Side-chain changes in a minibinder directed at a lactococcin 972 family bacteriocin

An exposed β-strand poses a twofold chemical problem: a partner must satisfy its backbone hydrogen bonds while fitting the aromatic and polar side chains around it. Such a site was examined on a lactococcin 972 family bacteriocin from Lactobacillus, using a 94-residue minibinder. All structures and outcomes were computed, and no affinity was measured.

Target sequence, possibly a single domain: MAATVYAQGGTWDYGVGNTYVWSYYSHNGRTHSASVKGNYSTSSGWTRPGVTARDSATKAWMGNQSSYNVK

Starting binder: HHHDGNVKVTVTIDQVGDDITLTIIIEDDDDNDFPMVMTFPLVDDPDILQKMGDEGMEALANQGKRARRKFRREFRRAARRFKRKMRRAAKKKR

Modelled complex:
Amino acid sequence: MAATVYAQGGTWDYGVGNTYVWSYYSHNGRTHSASVKGNYSTSSGWTRPGVTARDSATKAWMGNQSSYNVK
Amino acid sequence: HHHDGNVKVTVTIDQVGDDITLTIIIEDDDDNDFPMVMTFPLVDDPDILQKMGDEGMEALANQGKRARRKFRREFRRAARRFKRKMRRAAKKKR
Repeated sequence: MAATVYAQGGTWDYGVGNTYVWSYYSHNGRTHSASVKGNYSTSSGWTRPGVTARDSATKAWMGNQSSYNVK
Repeated sequence: HHHDGNVKVTVTIDQVGDDITLTIIIEDDDDNDFPMVMTFPLVDDPDILQKMGDEGMEALANQGKRARRKFRREFRRAARRFKRKMRRAAKKKR
């Protein structure tokens, strides 16, 4: 499954494909991040406005997570 | 700051293709919260909703006890709505 939404003033693209879980979030005015949990948890770290935060992991069989955060 | 008692938790369970999504949104007074979306396979497992609830609680481990308590309540409601929707869809196909 995959989705694109406008959220908290930014654009959030997230999903689970055949191999990966991903989270991409961009915001032009606020520091932001993207995070996932698949077979392991990871994060893009804090990303400056105007730069897309991108994060992915190999997917688990269930309970894959996608999220973003804004400062 | 001591306003951690003013928390809103929204829980949604939907089918998306061959997946079930659990969406959790936590909002409080001090900050805009971010949604978290969890994805589970749409399988014939009588325990799948229980597993989704357990995974949702684990994902909220860093949240306060009030938010987690509200998640449990809202998850039960969302799970009941989802079960009814699936039963109605199955009847219409017959």

In the starting model, the binder's third strand paired with the target around Gly63 to Ser66. Each variant was built on and compared with the working design, the best obtained up to that point.

The first variant, p.Val37Thr, changed a third-strand valine that rested against target Trp12 and Tyr14 and shared backbone hydrogen bonding with Ser66. Computed binding went down sharply. Threonine kept the Tyr14 and Ser66 contacts but lost Trp12, and binder Asp33 lost its bond to target Gln8. Because the two side chains have similar shapes, the likely fault was a hydroxyl where the aromatic rings favored a methyl group.

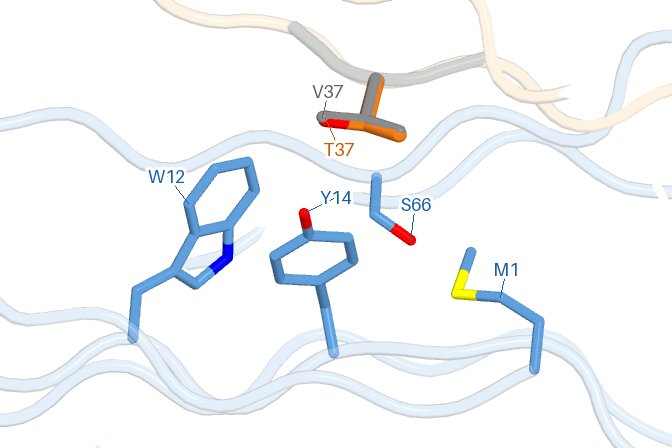
Binder p.Val37Thr beside target Met1, Trp12, Tyr14 and Ser66, with the old side chain gray, the new one orange and target residues blue. Throughout, dashed lines are the polar contacts of just the one model drawn; only those that persist from model to model count as bonds in the text.

In p.Phe40Arg, arginine replaced a ring on the same strand that lay against target Met62 and Gly63. This was predicted to be very harmful. The complex could not be placed reliably, so no new contacts could be assigned. A flexible, charged chain may have been a poor substitute for a flat nonpolar surface.

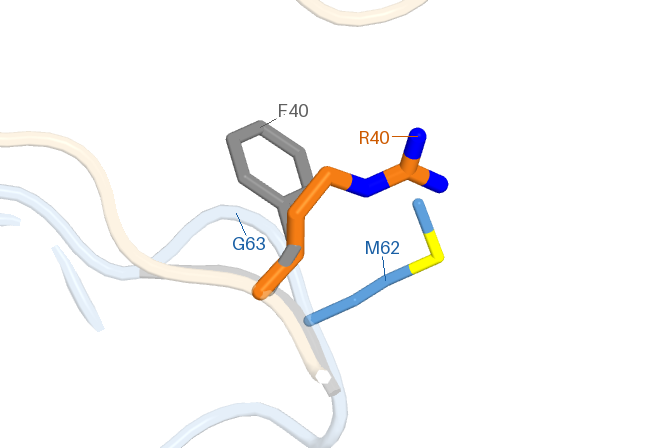
Binder p.Phe40Arg with target Met62 and Gly63.

On the second strand, p.Thr21Asp altered a residue in contact with target Met1. Computed binding fell steeply. Aspartate held no lasting contact and the binder docked differently, perhaps because a carboxylate suited neither the methionine nor the strand.

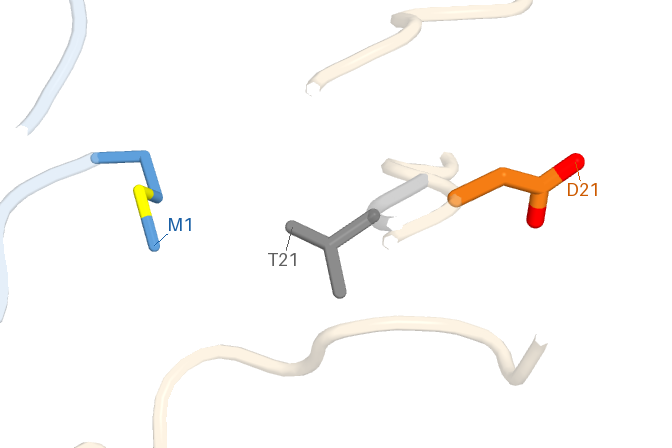
Binder p.Thr21Asp with target Met1.

The change p.Phe34Ser removed a third-strand ring that leaned on target Asn69. It was predicted to be helpful and entered the working design. Serine only grazed target Gln8 and Asn69. The contacts did not explain the gain, although a small polar group may have suited these amide neighbors better.

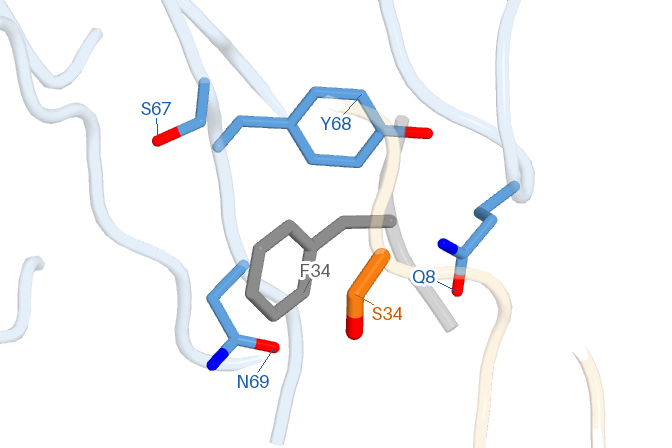
Binder p.Phe34Ser with target Gln8, Ser67, Tyr68 and Asn69.

The variant p.Pro35Phe/p.Met38Phe replaced two third-strand residues, a proline against target Trp12 and Tyr68 and a methionine against Gln65. Computed binding went down by a large margin. Both rings kept those partners, and Phe35 added backbone bonding to Tyr68. Binder Ser34, Met36 and Glu55 gained contacts with target Asn69, Ser67 and Lys37, respectively, while binder Val16 and Asp19 released Met1. The added bulk may have shifted the fit, but neither change could be blamed individually.

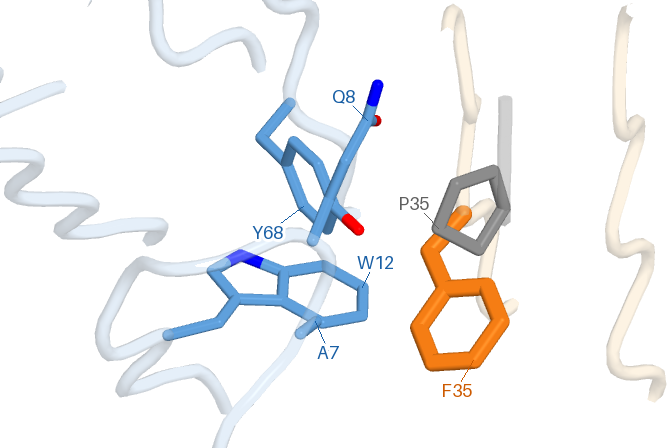
Binder p.Pro35Phe with target Ala7, Gln8, Trp12 and Tyr68.

In p.Met38Gln/p.Ala59Pro, the same methionine was changed along with a first-helix alanine that just reached target Gln65. The pair was predicted to be harmful. The binder sat differently, and neither new residue kept a stable target contact. Lost nonpolar packing or helix distortion by proline could have been responsible.

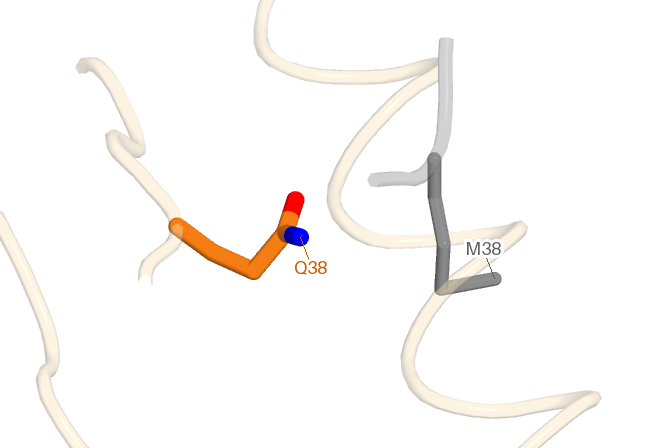
Binder p.Met38Gln, with the old binder overlaid on the new pose and no target residue near enough to draw.

The single change p.Pro35His addressed the proline lying against target Trp12 and Tyr68. Computed binding went up, and histidine was carried forward. It kept both partners and bonded to Tyr68 both backbone to backbone and through further hydrogen bonding. Binder Asp33 paired with target Val70, and binder Asn32 reached Trp46 and Lys71, while binder Asp19 left Met1 and Thr39 left target Val16. Supplying the backbone NH that proline lacks probably extended the strand pairing. Phenylalanine had also supplied it, in an unfavorable double change, so histidine's polar ring may have mattered too.

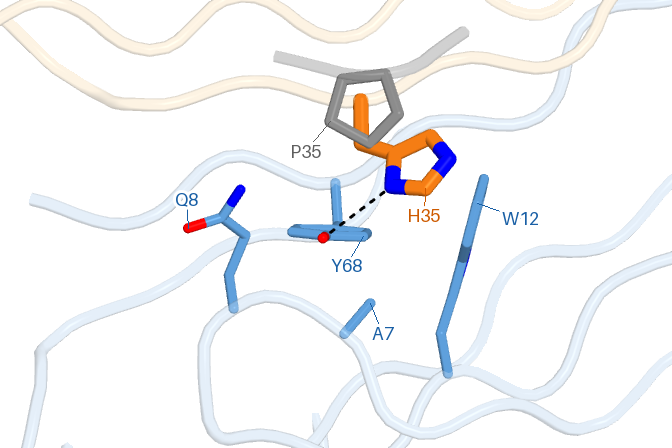
Binder p.Pro35His with target Ala7, Gln8, Trp12 and Tyr68.

With p.Glu27Met, a second-strand glutamate hydrogen-bonded to target Gln8 became nonpolar. The change was predicted to be harmless but offered no advantage and was not kept. Methionine merely brushed Gln8, suggesting that the hydrogen bond was dispensable.

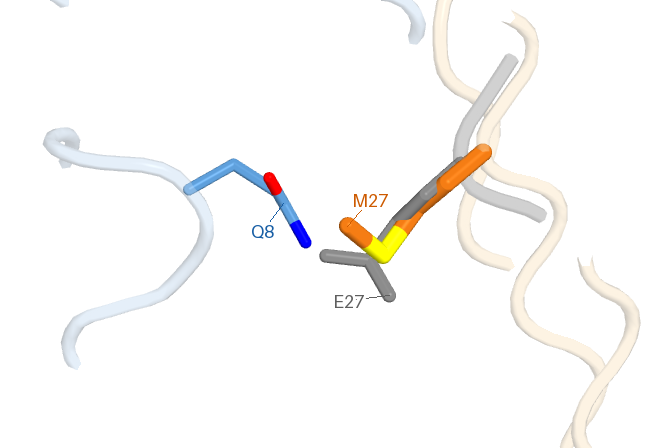
Binder p.Glu27Met with target Gln8.

The variant p.Ala59Lys lengthened the helix residue that skimmed target Gln65. Computed binding went down. Lysine did hydrogen-bond to Gln65, but this may not have repaid the cost of confining a long, charged chain.

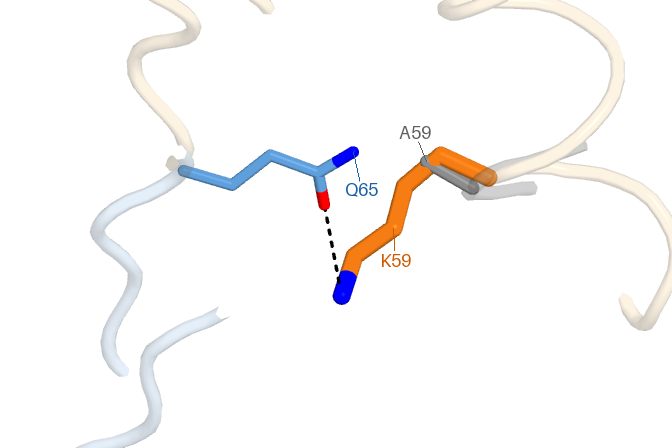
Binder p.Ala59Lys with target Gln65.

In p.Glu27Ser, the glutamate bonded to target Gln8 was shortened. This was predicted to be harmful. Serine made no persistent target contact. Binder Asn32 lost Trp46 and Lys71, although binder Asp31 and Ser34 gained hydrogen bonds to target Arg30 and Asn69, respectively. Since methionine had been tolerated, side-chain length probably mattered more than charge, possibly by supporting the nearby loop.

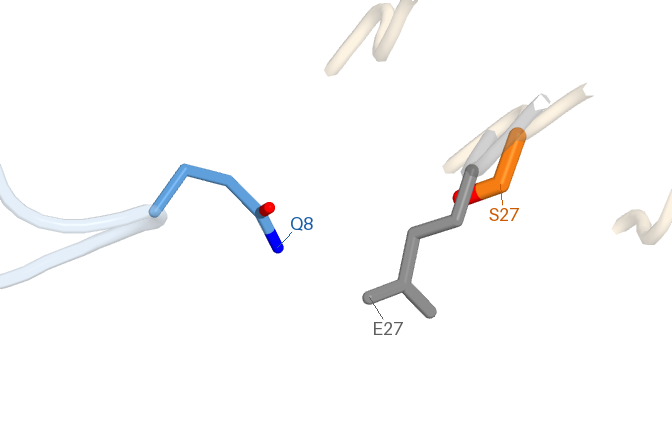
Binder p.Glu27Ser with target Gln8.

The change p.Met36Glu put an acid in place of a third-strand methionine that now rested on target Ser67. Computed binding dropped markedly. Glutamate retained that contact and added a hydrogen bond to Gln65, which suggested that stripping water from the carboxylate cost more than the bond returned.

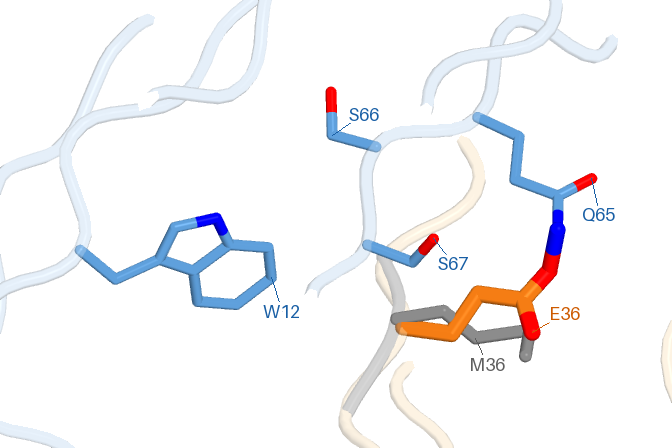
Binder p.Met36Glu with target Trp12, Gln65, Ser66 and Ser67.

In p.Val37Met, the valine against target Trp12 and Tyr14 gave way to a longer, unbranched chain. The prediction was that this was harmful. Methionine kept Tyr14 and the Ser66 backbone pairing and reached Met1, but lost Trp12. Nonpolar character alone was apparently insufficient.

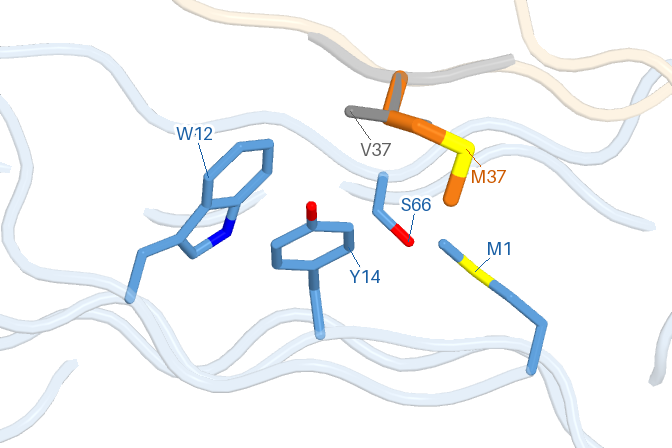
Binder p.Val37Met with target Met1, Trp12, Tyr14 and Ser66.

The variant p.Thr39Ser/p.Pro41Arg changed a threonine whose backbone paired with target Gly63 and Asn64, and a proline lying on Met62. Computed binding went down. Serine preserved the pairing, whereas arginine made only glancing contact with Met62. Weaker packing or the loss of threonine's strand-favoring branch could have contributed, but the two were not separated.

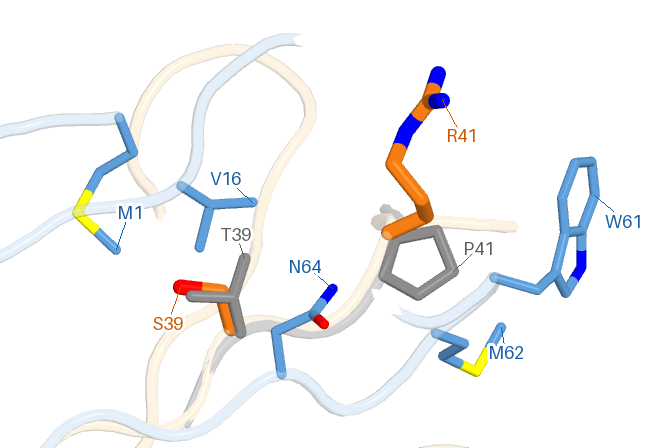
Binder p.Thr39Ser/p.Pro41Arg with target Met1, Val16, Trp61, Met62 and Asn64.

With p.Ala59Ile, the alanine at the fringe of target Gln65 became bulky and branched. This was predicted to be strongly harmful. Isoleucine made fuller contact with Gln65, and binder Ser34 bonded to Asn69. Together with the lysine result, this suggested little room for enlargement at this helix position.

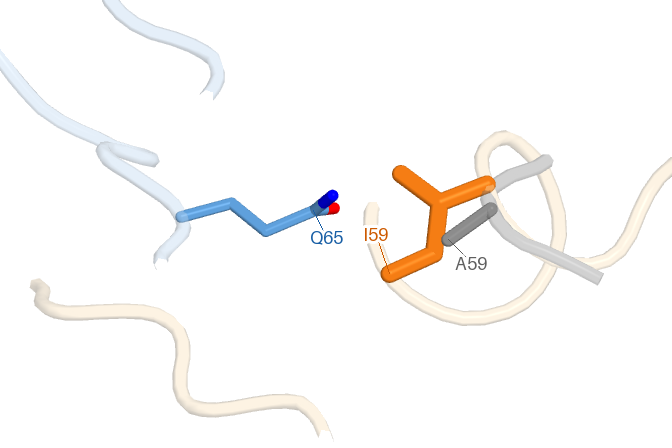
Binder p.Ala59Ile with target Gln65.

The change p.Val37Leu added a carbon to the valine touching target Trp12 and Tyr14 and moved its branch outward. Computed binding declined. Tyr14 and Ser66 contacts survived and binder Ser34 bonded to Asn69, but Trp12 was again lost. All three replacements shared that loss, implying that valine's compact, nonpolar fork best fitted the two rings.

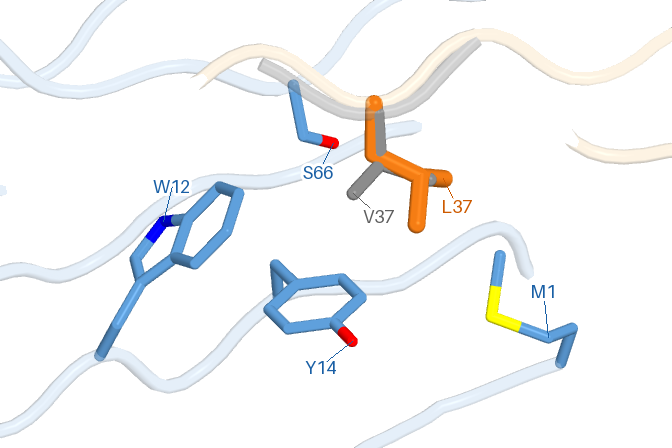
Binder p.Val37Leu with target Met1, Trp12, Tyr14 and Ser66.

The variant p.Asn32Phe/p.Gln63Lys changed two binder loop residues, an asparagine against target Trp46 and Lys71 and a glutamine without a regular target partner. Computed binding went up, and both changes were retained. Phe32 contacted Trp46, Asn69 and Lys71, binder Ser34 bonded to Asn69, and Lys63 remained unengaged. Aromatic packing against the tryptophan was a plausible reason, but neither change was tested alone.

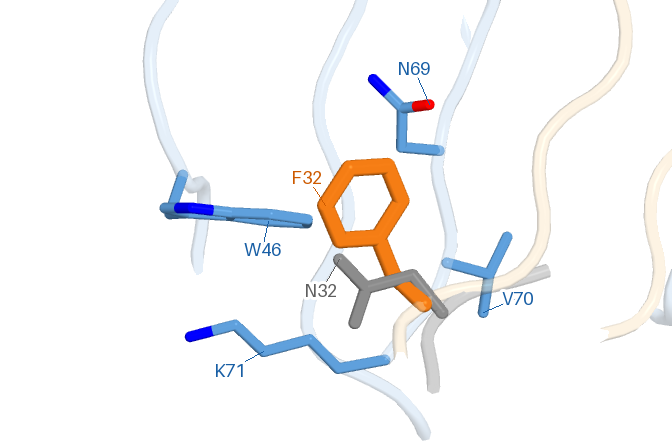
Binder p.Asn32Phe with target Trp46, Asn69, Val70 and Lys71.

The best design overall was p.Asn32Phe/p.Phe34Ser/p.Pro35His/p.Gln63Lys. Its predicted binding was far better than that of the starting binder, and its interface was modelled with confidence.

Final binder: HHHDGNVKVTVTIDQVGDDITLTIIIEDDDDFDSHMVMTFPLVDDPDILQKMGDEGMEALANKGKRARRKFRREFRRAARRFKRKMRRAAKKKR

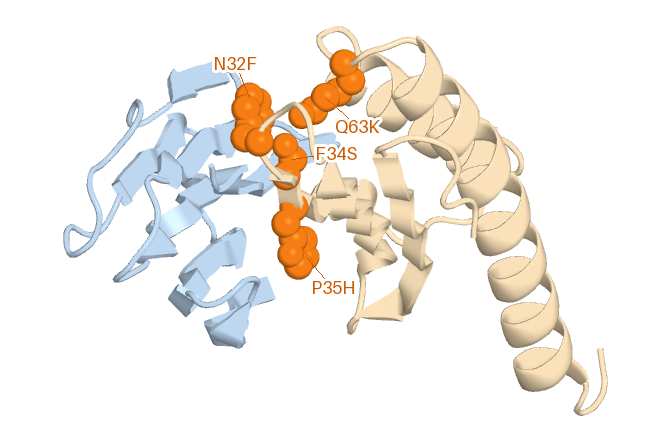
The final complex, with the target pale blue, the binder pale orange and side chains differing from the start shown as orange spheres.

The predictions favored a binder strand paired along target Gly63 to Val70 through the backbones of binder residues 33, 35, 37 and 39. They favored valine at 37 against Trp12 and Tyr14, histidine at 35 against Trp12 and Tyr68, small polar serine at 34 beside Asn69, and nonpolar Met36 and Phe40. Support for Phe32 against Trp46, and for keeping Met38, Thr39 and Pro41, came only from paired changes. On the binder helix, Lys51 lay against target Met62, and Glu55 and Glu58 formed salt bridges with target Lys37, although none of these was varied.

Outside the paired strand, the predictions favored threonine at binder position 21, a long side chain at 27 and a small one at 59. They disfavored the charges tried at 21, 36 and 40, polarity or extra length at 37, and bulk at 59, where even new contacts with target Gln65 came with weaker computed binding.